Target: twin-arginine translocation signal domain-containing protein, from Candidatus Aenigmatarchaeota archaeon: MKEYVNNPGREFSRRGFLKTAGTAAAAMLYAAPPAQAQEPNWILGVWEGAHAPRGASLGYEDSARFEFFRNGDITSWKATRKMSSSGSGTDYLEISGRILKISKSSVELTGKYELGSTILAAVGKEVRYSLKQEMQDDDSLALSGTAIGANNVSFSVKLHKKPPLRKE
Starting binder, a minibinder of 82 residues: GKRTVNIERKGDEIIEVEIDLEDNEEDPDEYIVRATLRSGGKTRRVEFNLPKEKIKFKNEDQLYDRIAFLIVESTDVDEEEQ

Folding the sequences together gives this model.
Amino acid sequence: MKEYVNNPGREFSRRGFLKTAGTAAAAMLYAAPPAQAQEPNWILGVWEGAHAPRGASLGYEDSARFEFFRNGDITSWKATRKMSSSGSGTDYLEISGRILKISKSSVELTGKYELGSTILAAVGKEVRYSLKQEMQDDDSLALSGTAIGANNVSFSVKLHKKPPLRKE
Amino acid sequence: GKRTVNIERKGDEIIEVEIDLEDNEEDPDEYIVRATLRSGGKTRRVEFNLPKEKIKFKNEDQLYDRIAFLIVESTDVDEEEQ
């Protein structure tokens, strides 16, 4: 069983809202269902930030935009990498994948390079991410850690979760 | 011009990338890129034209860094038999 949203049952926040264990236990045996009794997966949504090779000279940073979304019973993701600075979409690489493992504070991703860039001949190669989740001082979420991409190139990754698009 | 850039891989392995970059006088929209990759006693050479519109940089140091990264991510130095 995977540790992500493949709900409901993961960490069973039962402990969190089950002050009355006896009654809750009976309800769970019986009803099962109700849908979205499960907590939302904290990773769902859009994340953006730096995605740079480790050890690169400085003064530049490449960026990435990740989107995590439900795909049936599992959470999938896709990402776009761009060269830094404004303007260019000149080296445009798409990656997509799934979550291997997720907890309250960490996530491991597996993915593959998609056809999309004529400069990077890495289509079909695997990429893996090992990231830790941290709540920032302003209650926003960040993910930071490393990735190993095509030809074992190593990356530093630091993403911040974007607010939902809904604005009133 | 000619420069060497080091790229870090899994396990703290370093690939040394020696890049010889020239403007392509026959097509001013391209660089001619010649590079030699070295890691763990293995060597691989590549040569290709790089459209200038495909790469953005603030200065020459960044230009070479970006070219080195593109080369390493797209070239398997461990598979020399071509």
């Amino acid at each position: 069983m995977k540790e992500y949203v493949n709900n409901p049952g993961r960490e069973f926040s039962r402990r969190g809202f089950l002050k009355t264990a006896g009654t809750a236990a009976a309800a769970m045996l019986y009803a099962a269902p109700p849908a979205q009794a499960q907590e939302p997966n904290w990773i769902l949504g859009v994340w953006e930030g730096a995605h740079a090779p480790r050890g690169a000279s400085l003064g530049y940073e490449d960026s990435a935009r990740f989107e995590f979304f439900r795909n049936g019973d599992i959470t999938s993701w896709k990402a776009t990498r761009k060269m830094s600075s404004s303007g260019s979409g000149t080296d445009y690489l798409e990656i997509s994948g799934r979550i291997l493992k997720i907890s309250k504070s960490s996530v491991e991703l597996t993915g593959k390079y998609e056809l999309g860039s004529t400069i990077l001949a890495a289509v079909g190669k695997e990429v893996r991410y090992s990231l830790k989740q941290e709540m920032q001082d302003d209650d926003s979420l960040a993910l930071s850690g490393t990735a190993i991409g095509a030809n074992n190139v190593s990356f530093s990754v630091k993403l911040h979760k974007k607010p939902p698009l809904r604005k009133e | 011009g000619k420069r060497t850039v080091n790229i870090e891989r899994k396990g703290d392995e370093i690939i040394e990338v020696e890049i010889d970059l020239e403007d392509n006088e026959e097509d001013p929209d391209e660089y001619i890129v010649r590079a030699t990759l070295r890691s763990g006693g293995k060597t691989r050479r590549v040569e290709f034209n790089l459209p200038k519109e495909k790469i953005k940089f603030k200065n020459e140091d960044q230009l070479y860094d970006r070219i080195a990264f593109l080369i390493v991510e797209s070239t398997d130095v461990d598979e020399e038999e071509q």

Everything below is computed, not measured: the structures are models, and each outcome is a model's judgment of how well the interface should bind.

### Trial 1: K10R

The mutation K10R, on the binder's first strand, comes out behind the starting design in the prediction. Lys10 lies against the target's Ile148 and Asn152 and pairs backbone to backbone with Asn152. Arg10 keeps all of this and adds a backbone hydrogen bond to Ser154. Elsewhere, binder residues Lys56 and Ser74 lose contacts with Thr90 and Leu120. The contacts at position 10 don't explain the drop. The starting design remains the working design.

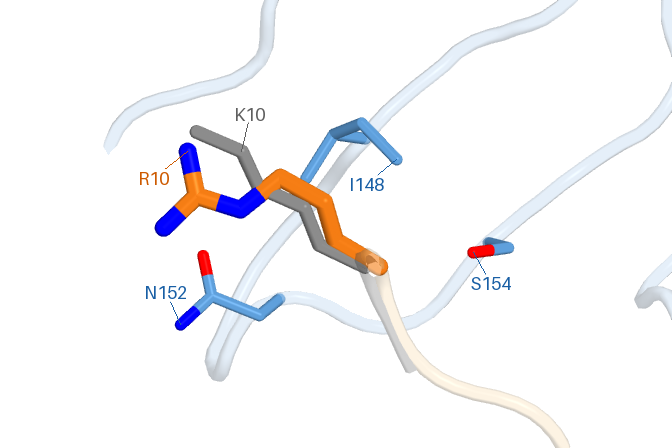
Close-up of K10R, old side chain gray and new one orange, with target residues Ile148, Asn152 and Ser154 in blue. These views use one predicted model apiece and draw its polar contacts as dashes; some don't hold up in repeat predictions, and the text doesn't count them.

### Trial 2: D65G + F69T

D65G + F69T, both on the binder's first helix, comes out ahead of the working design and is carried forward. Asp65 hydrogen-bonds to the target's Ser57, while Phe69 rests on Pro53, Val153 and Phe155. Gly65 only grazes Leu58 and Tyr60. Thr69 still touches Phe155 and gains a hydrogen bond to Tyr60. Nearby, the side chain of binder Arg66 now bonds to the backbone of Glu61 and Met83. Threonine's polarity may suit the spot beside Tyr60, but this trial can't separate the two mutations.

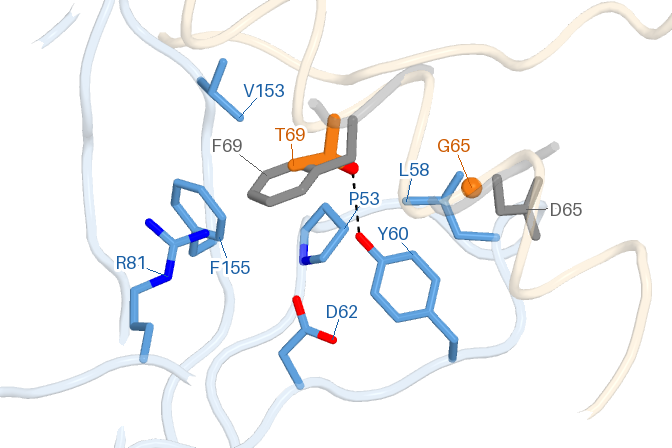
Close-up of D65G + F69T, with target residues Pro53, Leu58, Tyr60, Asp62, Arg81, Val153 and Phe155.

### Trial 3: K10R

K10R returns, now on the new working design, and the prediction puts the two about level. Arg10 keeps the contacts Lys10 makes: Ile148, Asn152 and the backbone pairing with Asn152. The one loss is elsewhere, where binder Lys54 no longer touches the target's Asp91. A plausible reading is that one long, positively charged side chain simply stands in for another. The working design keeps Lys10.

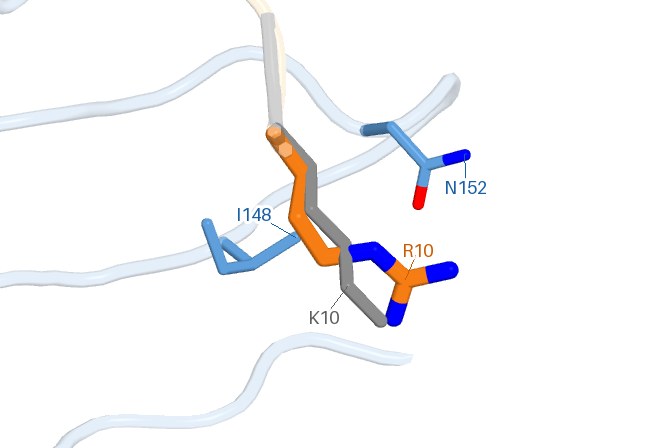
Close-up of K10R, the old binder laid onto the new pose, with target residues Ile148 and Asn152.

### Trial 4: R66A + E73K

With R66A + E73K, both on the first helix, predicted affinity is far lower than for the working design. Arg66 forms a salt bridge with the target's Asp62 and lies against Tyr60 and Met83. Glu73 forms a salt bridge with Arg81, hydrogen-bonds to Tyr113 and touches Ile119, Val153 and Phe155. The variant's pose is too uncertain for its new contacts to be read. Lys73 would put a positive charge near Arg81, a likely source of repulsion, though the loss can't be divided between the mutations. The working design stands.

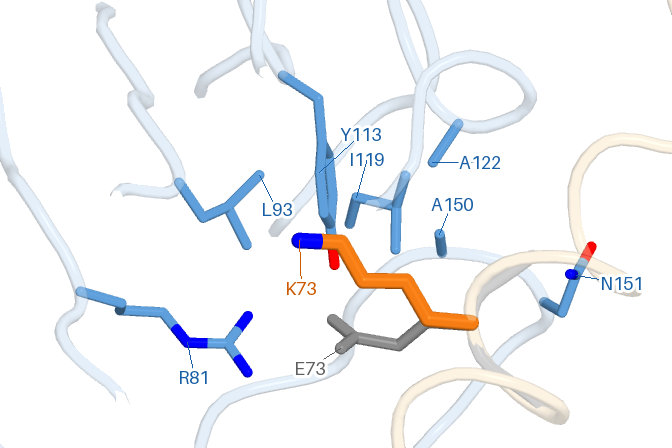
Close-up of E73K, the variant laid onto the earlier design's pose, with target residues Arg81, Leu93, Tyr113, Ile119, Ala122, Ala150 and Asn151.

### Trial 5: E73D

E73D falls far behind the working design in the prediction. Asp73 keeps the salt bridge with the target's Arg81, but its hydrogen bond goes to Tyr92 instead of Tyr113. It touches Leu93 and gives up Ile119, Val153 and Phe155, along with the backbone hydrogen bond to Asn151. Binder residues Arg9 and Lys10 also lose contact with Asn152. Aspartate has the same charge but is shorter, so the likely lesson is that charge alone is not enough here. Glu73 stays.

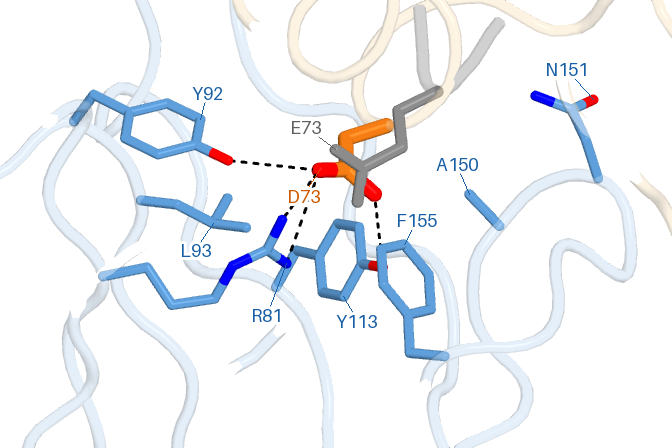
Close-up of E73D, with target residues Arg81, Tyr92, Leu93, Tyr113, Ala150, Asn151 and Phe155.

### Trial 6: G65D

G65D puts the original aspartate back on the helix beside Thr69, and it comes out ahead of the working design. Gly65 only skims the target's Leu58 and Tyr60. Asp65 rests against both, and its side chain hydrogen-bonds to the backbone of Gly59. Thr69 also gains contact with Tyr60. The likely reason is that aspartate offers a polar side chain where glycine has none. Since the starting design also had Asp65, the gain over it now rests on F69T alone. G65D is carried forward.

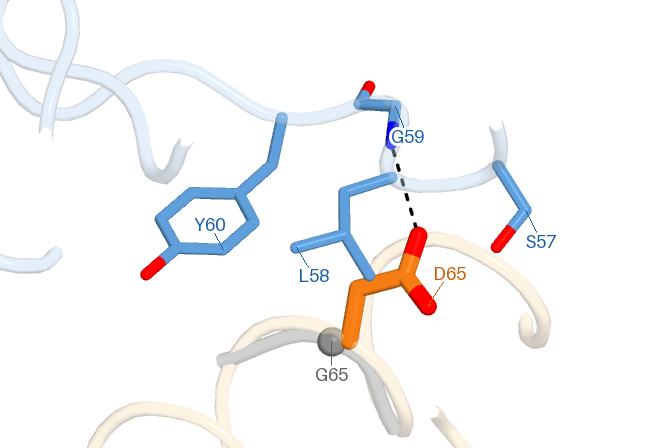
Close-up of G65D, with target residues Ser57, Leu58, Gly59 and Tyr60.

### Trial 7: E73I

For E73I, predicted affinity is far lower than for the working design. Glu73 holds the target's Arg81 by a salt bridge and Tyr113 by a hydrogen bond, with a backbone bond to Asn151. Ile73 has none of these and sits against Ala122 and Ala150 instead. The whole pose shifts, and Lys10 loses its backbone bond to Ser154. An uncharged, greasy side chain cannot answer Arg81, which probably accounts for much of the fall. Glu73 remains in the working design.

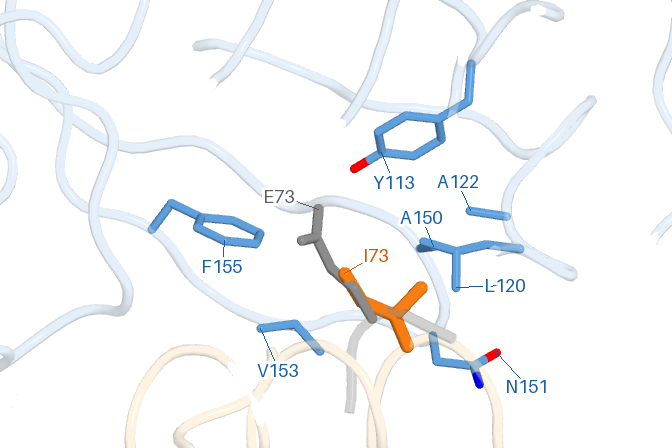
Close-up of E73I, with target residues Tyr113, Leu120, Ala122, Ala150, Asn151, Val153 and Phe155.

### Trial 8: K54N

K54N, in a binder loop, comes out about even with the working design. Lys54 lies against the target's Asp91. Asn54 does too, and adds a hydrogen bond to Thr118, while the neighboring Glu53 gains a backbone bond to Thr90. Against that, Arg66 loses its bond to the backbone of Glu61, and Thr69 loses contact with Tyr60. Such gains and losses may roughly cancel. The working design keeps Lys54.

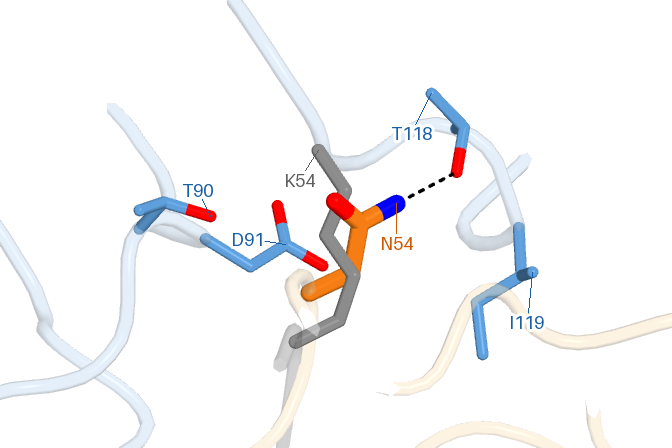
Close-up of K54N, with target residues Thr90, Asp91, Thr118 and Ile119.

### Trial 9: K10I

K10I, back on the first strand, comes out behind the working design in the prediction. Ile10 still covers the target's Ile148 and Asn152 and keeps the backbone pairing with Asn152, but the backbone bond to Ser154 is gone. On the helix, Asp65 loses Leu58 and its bond to Gly59, and Thr69 loses its hydrogen bond to Tyr60. Isoleucine lacks lysine's charge and reach, which may matter beside a polar residue such as Asn152. Lys10 stays.

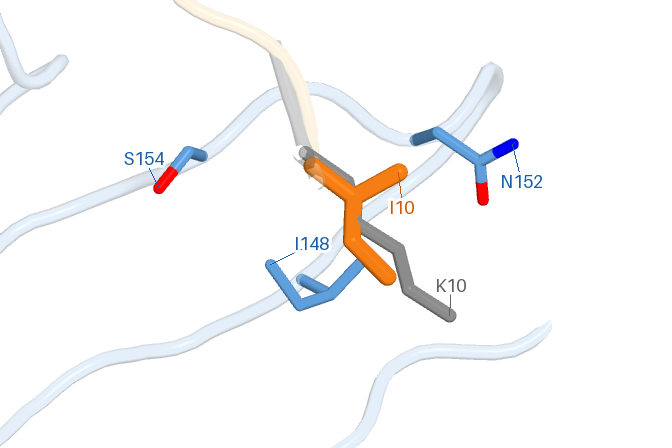
Close-up of K10I, with target residues Ile148, Asn152 and Ser154.

### Trial 10: K56Q

K56Q, in the same loop as position 54, leaves the prediction about where it was. Lys56 makes only slight contact with the target's Met83, Ser85, Ser86 and Ser88; Gln56 settles against Ser84. Asp65 exchanges its contacts with Leu58, Gly59 and Tyr60 for a hydrogen bond to Ser57. With so little contact at position 56 to begin with, a small effect is unsurprising. The working design is unchanged.

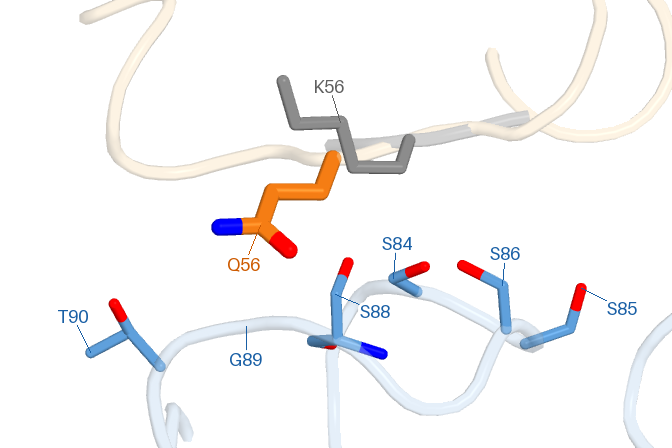
Close-up of K56Q, with target residues Ser84, Ser85, Ser86, Ser88, Gly89 and Thr90.

### Trial 11: I7V + E73W

I7V + E73W, one mutation on the first strand and one on the helix, lands far behind the working design. Ile7 only brushes the target's Leu58 and Val153, and Val7 keeps just the latter. Trp73 retains the backbone bond to Asn151 and gathers Leu93, Tyr113, Ile119 and Ala150, but the salt bridge with Arg81 and the hydrogen bond to Tyr113 disappear. The pose shifts as well. Added aromatic surface seems a poor exchange for the lost charge, although I7V is not tested separately. The working design stands.

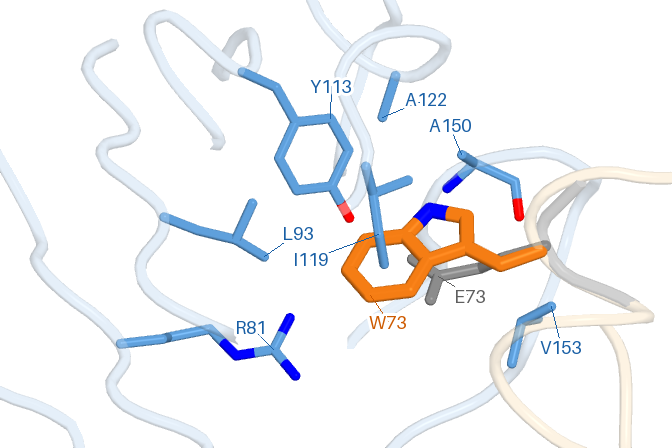
Close-up of E73W, the old binder laid onto the new pose, with target residues Arg81, Leu93, Tyr113, Ile119, Ala122, Ala150 and Val153.

### Trial 12: R66N

R66N, on the helix, is predicted to bind about as well as the working design. Arg66 has a salt bridge with the target's Asp62 and lies against Tyr60 and Met83. Asn66 loses the salt bridge but hydrogen-bonds to Tyr60 and to the backbone of Met83, which it still touches. New polar contacts may make up for the missing charge pair. Arg66 is kept.

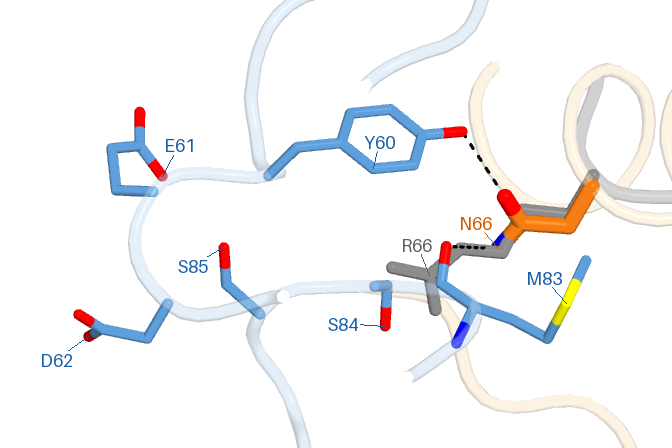
Close-up of R66N, with target residues Tyr60, Glu61, Asp62, Met83, Ser84 and Ser85.

### Trial 13: K56N

K56N comes out ahead of the working design and is carried forward. Asn56 touches the target only lightly, at Ser88 and Gly89, much as Lys56 did at Met83 and the nearby serines. Elsewhere, Glu73 gains contact with Leu120, while Arg66 loses its bond to the backbone of Glu61. These contacts don't really explain the gain. A smaller, uncharged side chain may sit more easily by this serine-rich loop, but that is a guess.

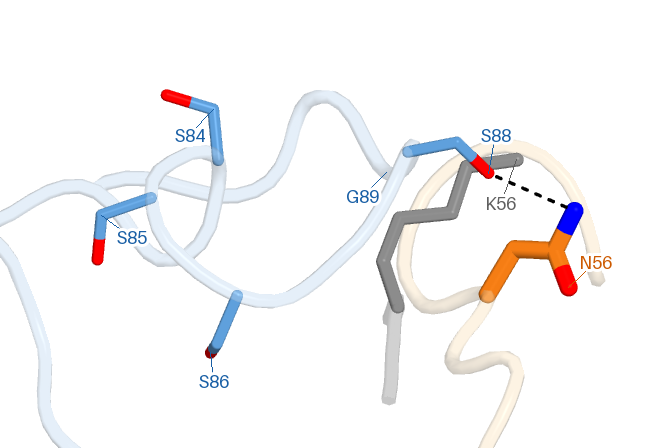
Close-up of K56N, with target residues Ser84, Ser85, Ser86, Ser88 and Gly89.

### Trial 14: E8M + R9L

E8M + R9L, neighbors on the first strand, comes out level with the working design. Glu8 forms a salt bridge with the target's Arg54; Met8 loses it but still lies against Arg54 and keeps the backbone pairing with Ser154. Arg9 bonds through its side chain to the backbone of Asn151; Leu9 gives that up and touches Val153 as well as Asn152. Binder Asp12 now forms a salt bridge with Arg54, which may offset the lost one. The working design keeps Glu8 and Arg9.

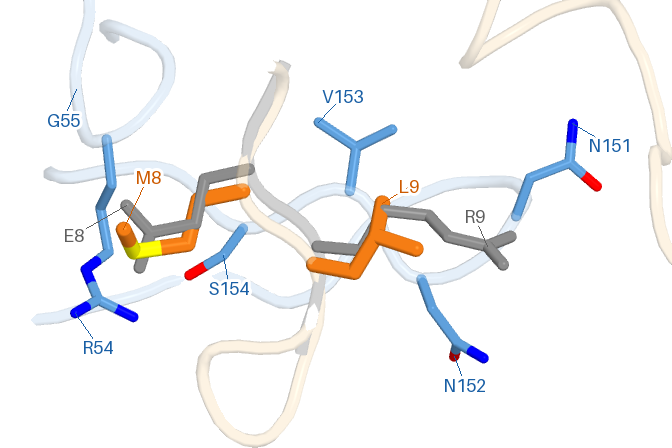
Close-up of E8M + R9L, with target residues Arg54, Gly55, Asn151, Asn152, Val153 and Ser154.

### Trial 15: T75N

T75N, in the loop after the helix, makes no clear difference to predicted affinity. Thr75 reaches the target's Asn151 with a backbone hydrogen bond; Asn75 loses it and merely grazes that residue. Asp12 gains a salt bridge with Arg54, and Glu73 touches Ala150. Those gains may compensate. Thr75 stays.

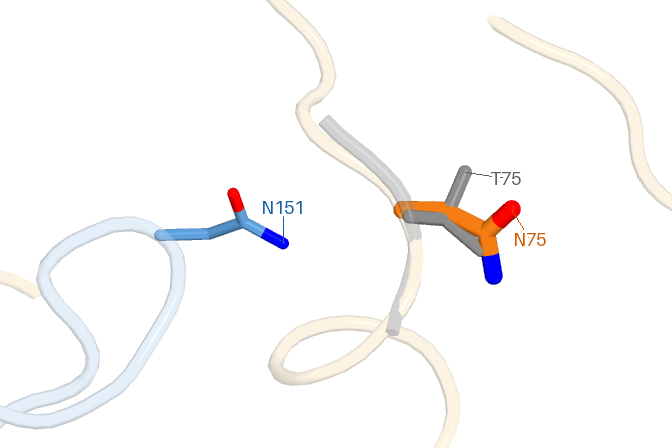
Close-up of T75N, with target residue Asn151.

### Trial 16: E53Q

E53Q, in the loop before position 54, also matches the working design in the prediction. Glu53 makes only slight contact with the target's Gly89 and Thr90, whereas Gln53 pairs backbone to backbone with Thr90. The extra bond brings no visible benefit, and the contacts don't say why. Glu53 is retained.

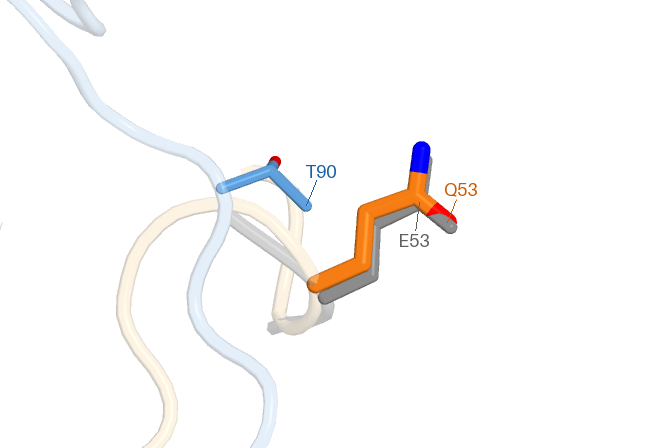
Close-up of E53Q, with target residue Thr90.

### Trial 17: L70E + E73Q

L70E + E73Q, both on the helix, comes out behind the working design. Leu70 covers the target's Ile119 and Leu120; Glu70 keeps only Ile119. Gln73 holds on to the backbone bond to Asn151 and contact with Val153, but loses the salt bridge with Arg81 and the hydrogen bond to Tyr113. A charge facing greasy residues and a missing charge beside Arg81 could each hurt, and the trial doesn't separate them. The working design is unchanged.

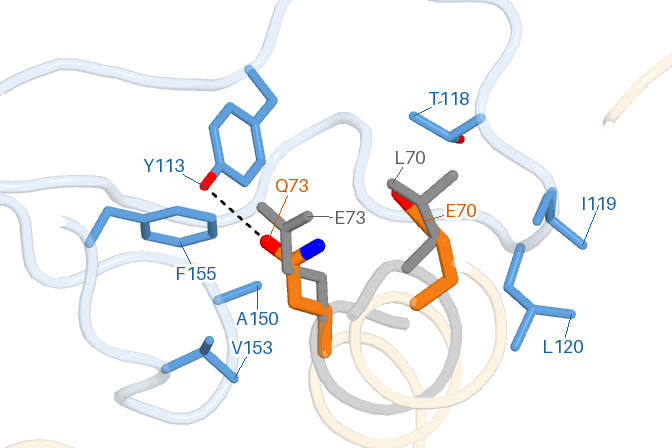
Close-up of L70E + E73Q, with target residues Tyr113, Thr118, Ile119, Leu120, Ala150, Val153 and Phe155.

### Trial 18: I7T + N56Q

With I7T + N56Q, predicted affinity is far lower than for the working design. Ile7 rests on the target's Val153; Thr7 only grazes Pro53 and Arg54. Gln56 gains a backbone pairing with Met83 and touches Ser84 and Ser85, where Asn56 made slight contact. Yet the pose shifts, and Arg66 loses its salt bridge with Asp62 and Leu50 its contact with Ile119. Swapping greasy Ile7 for a polar residue may contribute, but the mutations are not separated.

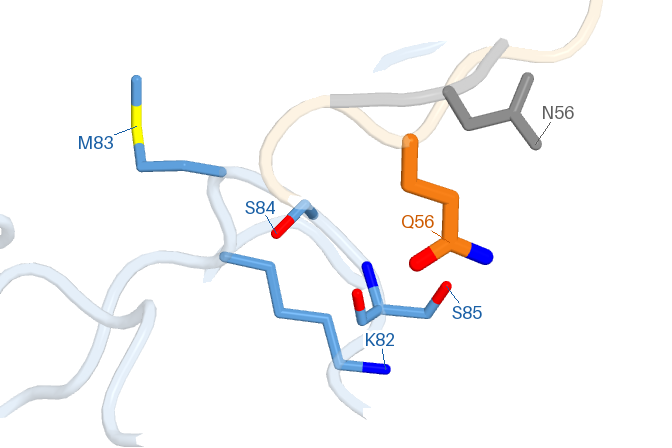
Close-up of N56Q, the old binder laid onto the new pose, with target residues Lys82, Met83, Ser84 and Ser85.

### The final design

The best design is the one from trial 13, which differs from the start by F69T + K56N. It comes out far ahead of the start in the prediction, with a confidently modelled interface.

Final binder: GKRTVNIERKGDEIIEVEIDLEDNEEDPDEYIVRATLRSGGKTRRVEFNLPKEKINFKNEDQLYDRIATLIVESTDVDEEEQ

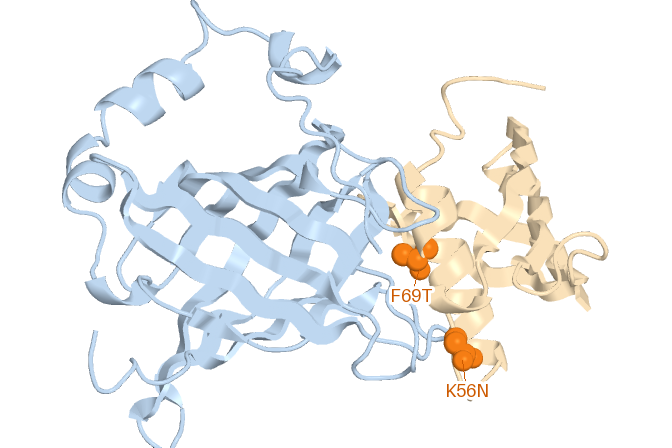
The whole final complex, target pale blue and binder pale orange, with the side chains that differ from the start as orange spheres.

### What this target wants from a binder

The predictions favor, above all, a glutamate at position 73. It meets the target's Arg81 and Tyr113 while touching Leu120, Val153 and Phe155. Aspartate and isoleucine alone both fall far behind, and lysine, tryptophan and glutamine fare badly in combinations. Both the negative charge and the longer side chain seem to matter.

Elsewhere on the helix, a small polar threonine at 69 is favored over phenylalanine, next to Pro53 and Phe155. Aspartate at 65 is favored over glycine, near Tyr60. Leucine at 70 suits greasy Ile119 and Leu120, though glutamate there was tried only alongside a change at 73. Position 66 is more forgiving: asparagine does about as well as arginine.

On the first strand, a long positive side chain at 10 looks safer than isoleucine, though arginine is never better than lysine. Ile7 covers Val153, and a polar replacement is a risk not tested by itself. Positions 8 and 9 tolerate a joint change to greasy residues.

In the loops, asparagine at 56 is favored over lysine for reasons the contacts leave open, while the single changes tried at 53, 54 and 75 matter little. The main things to avoid are losing the negative charge opposite Arg81 and judging a mutation by its new contacts alone: several variants gain contacts and still come out behind.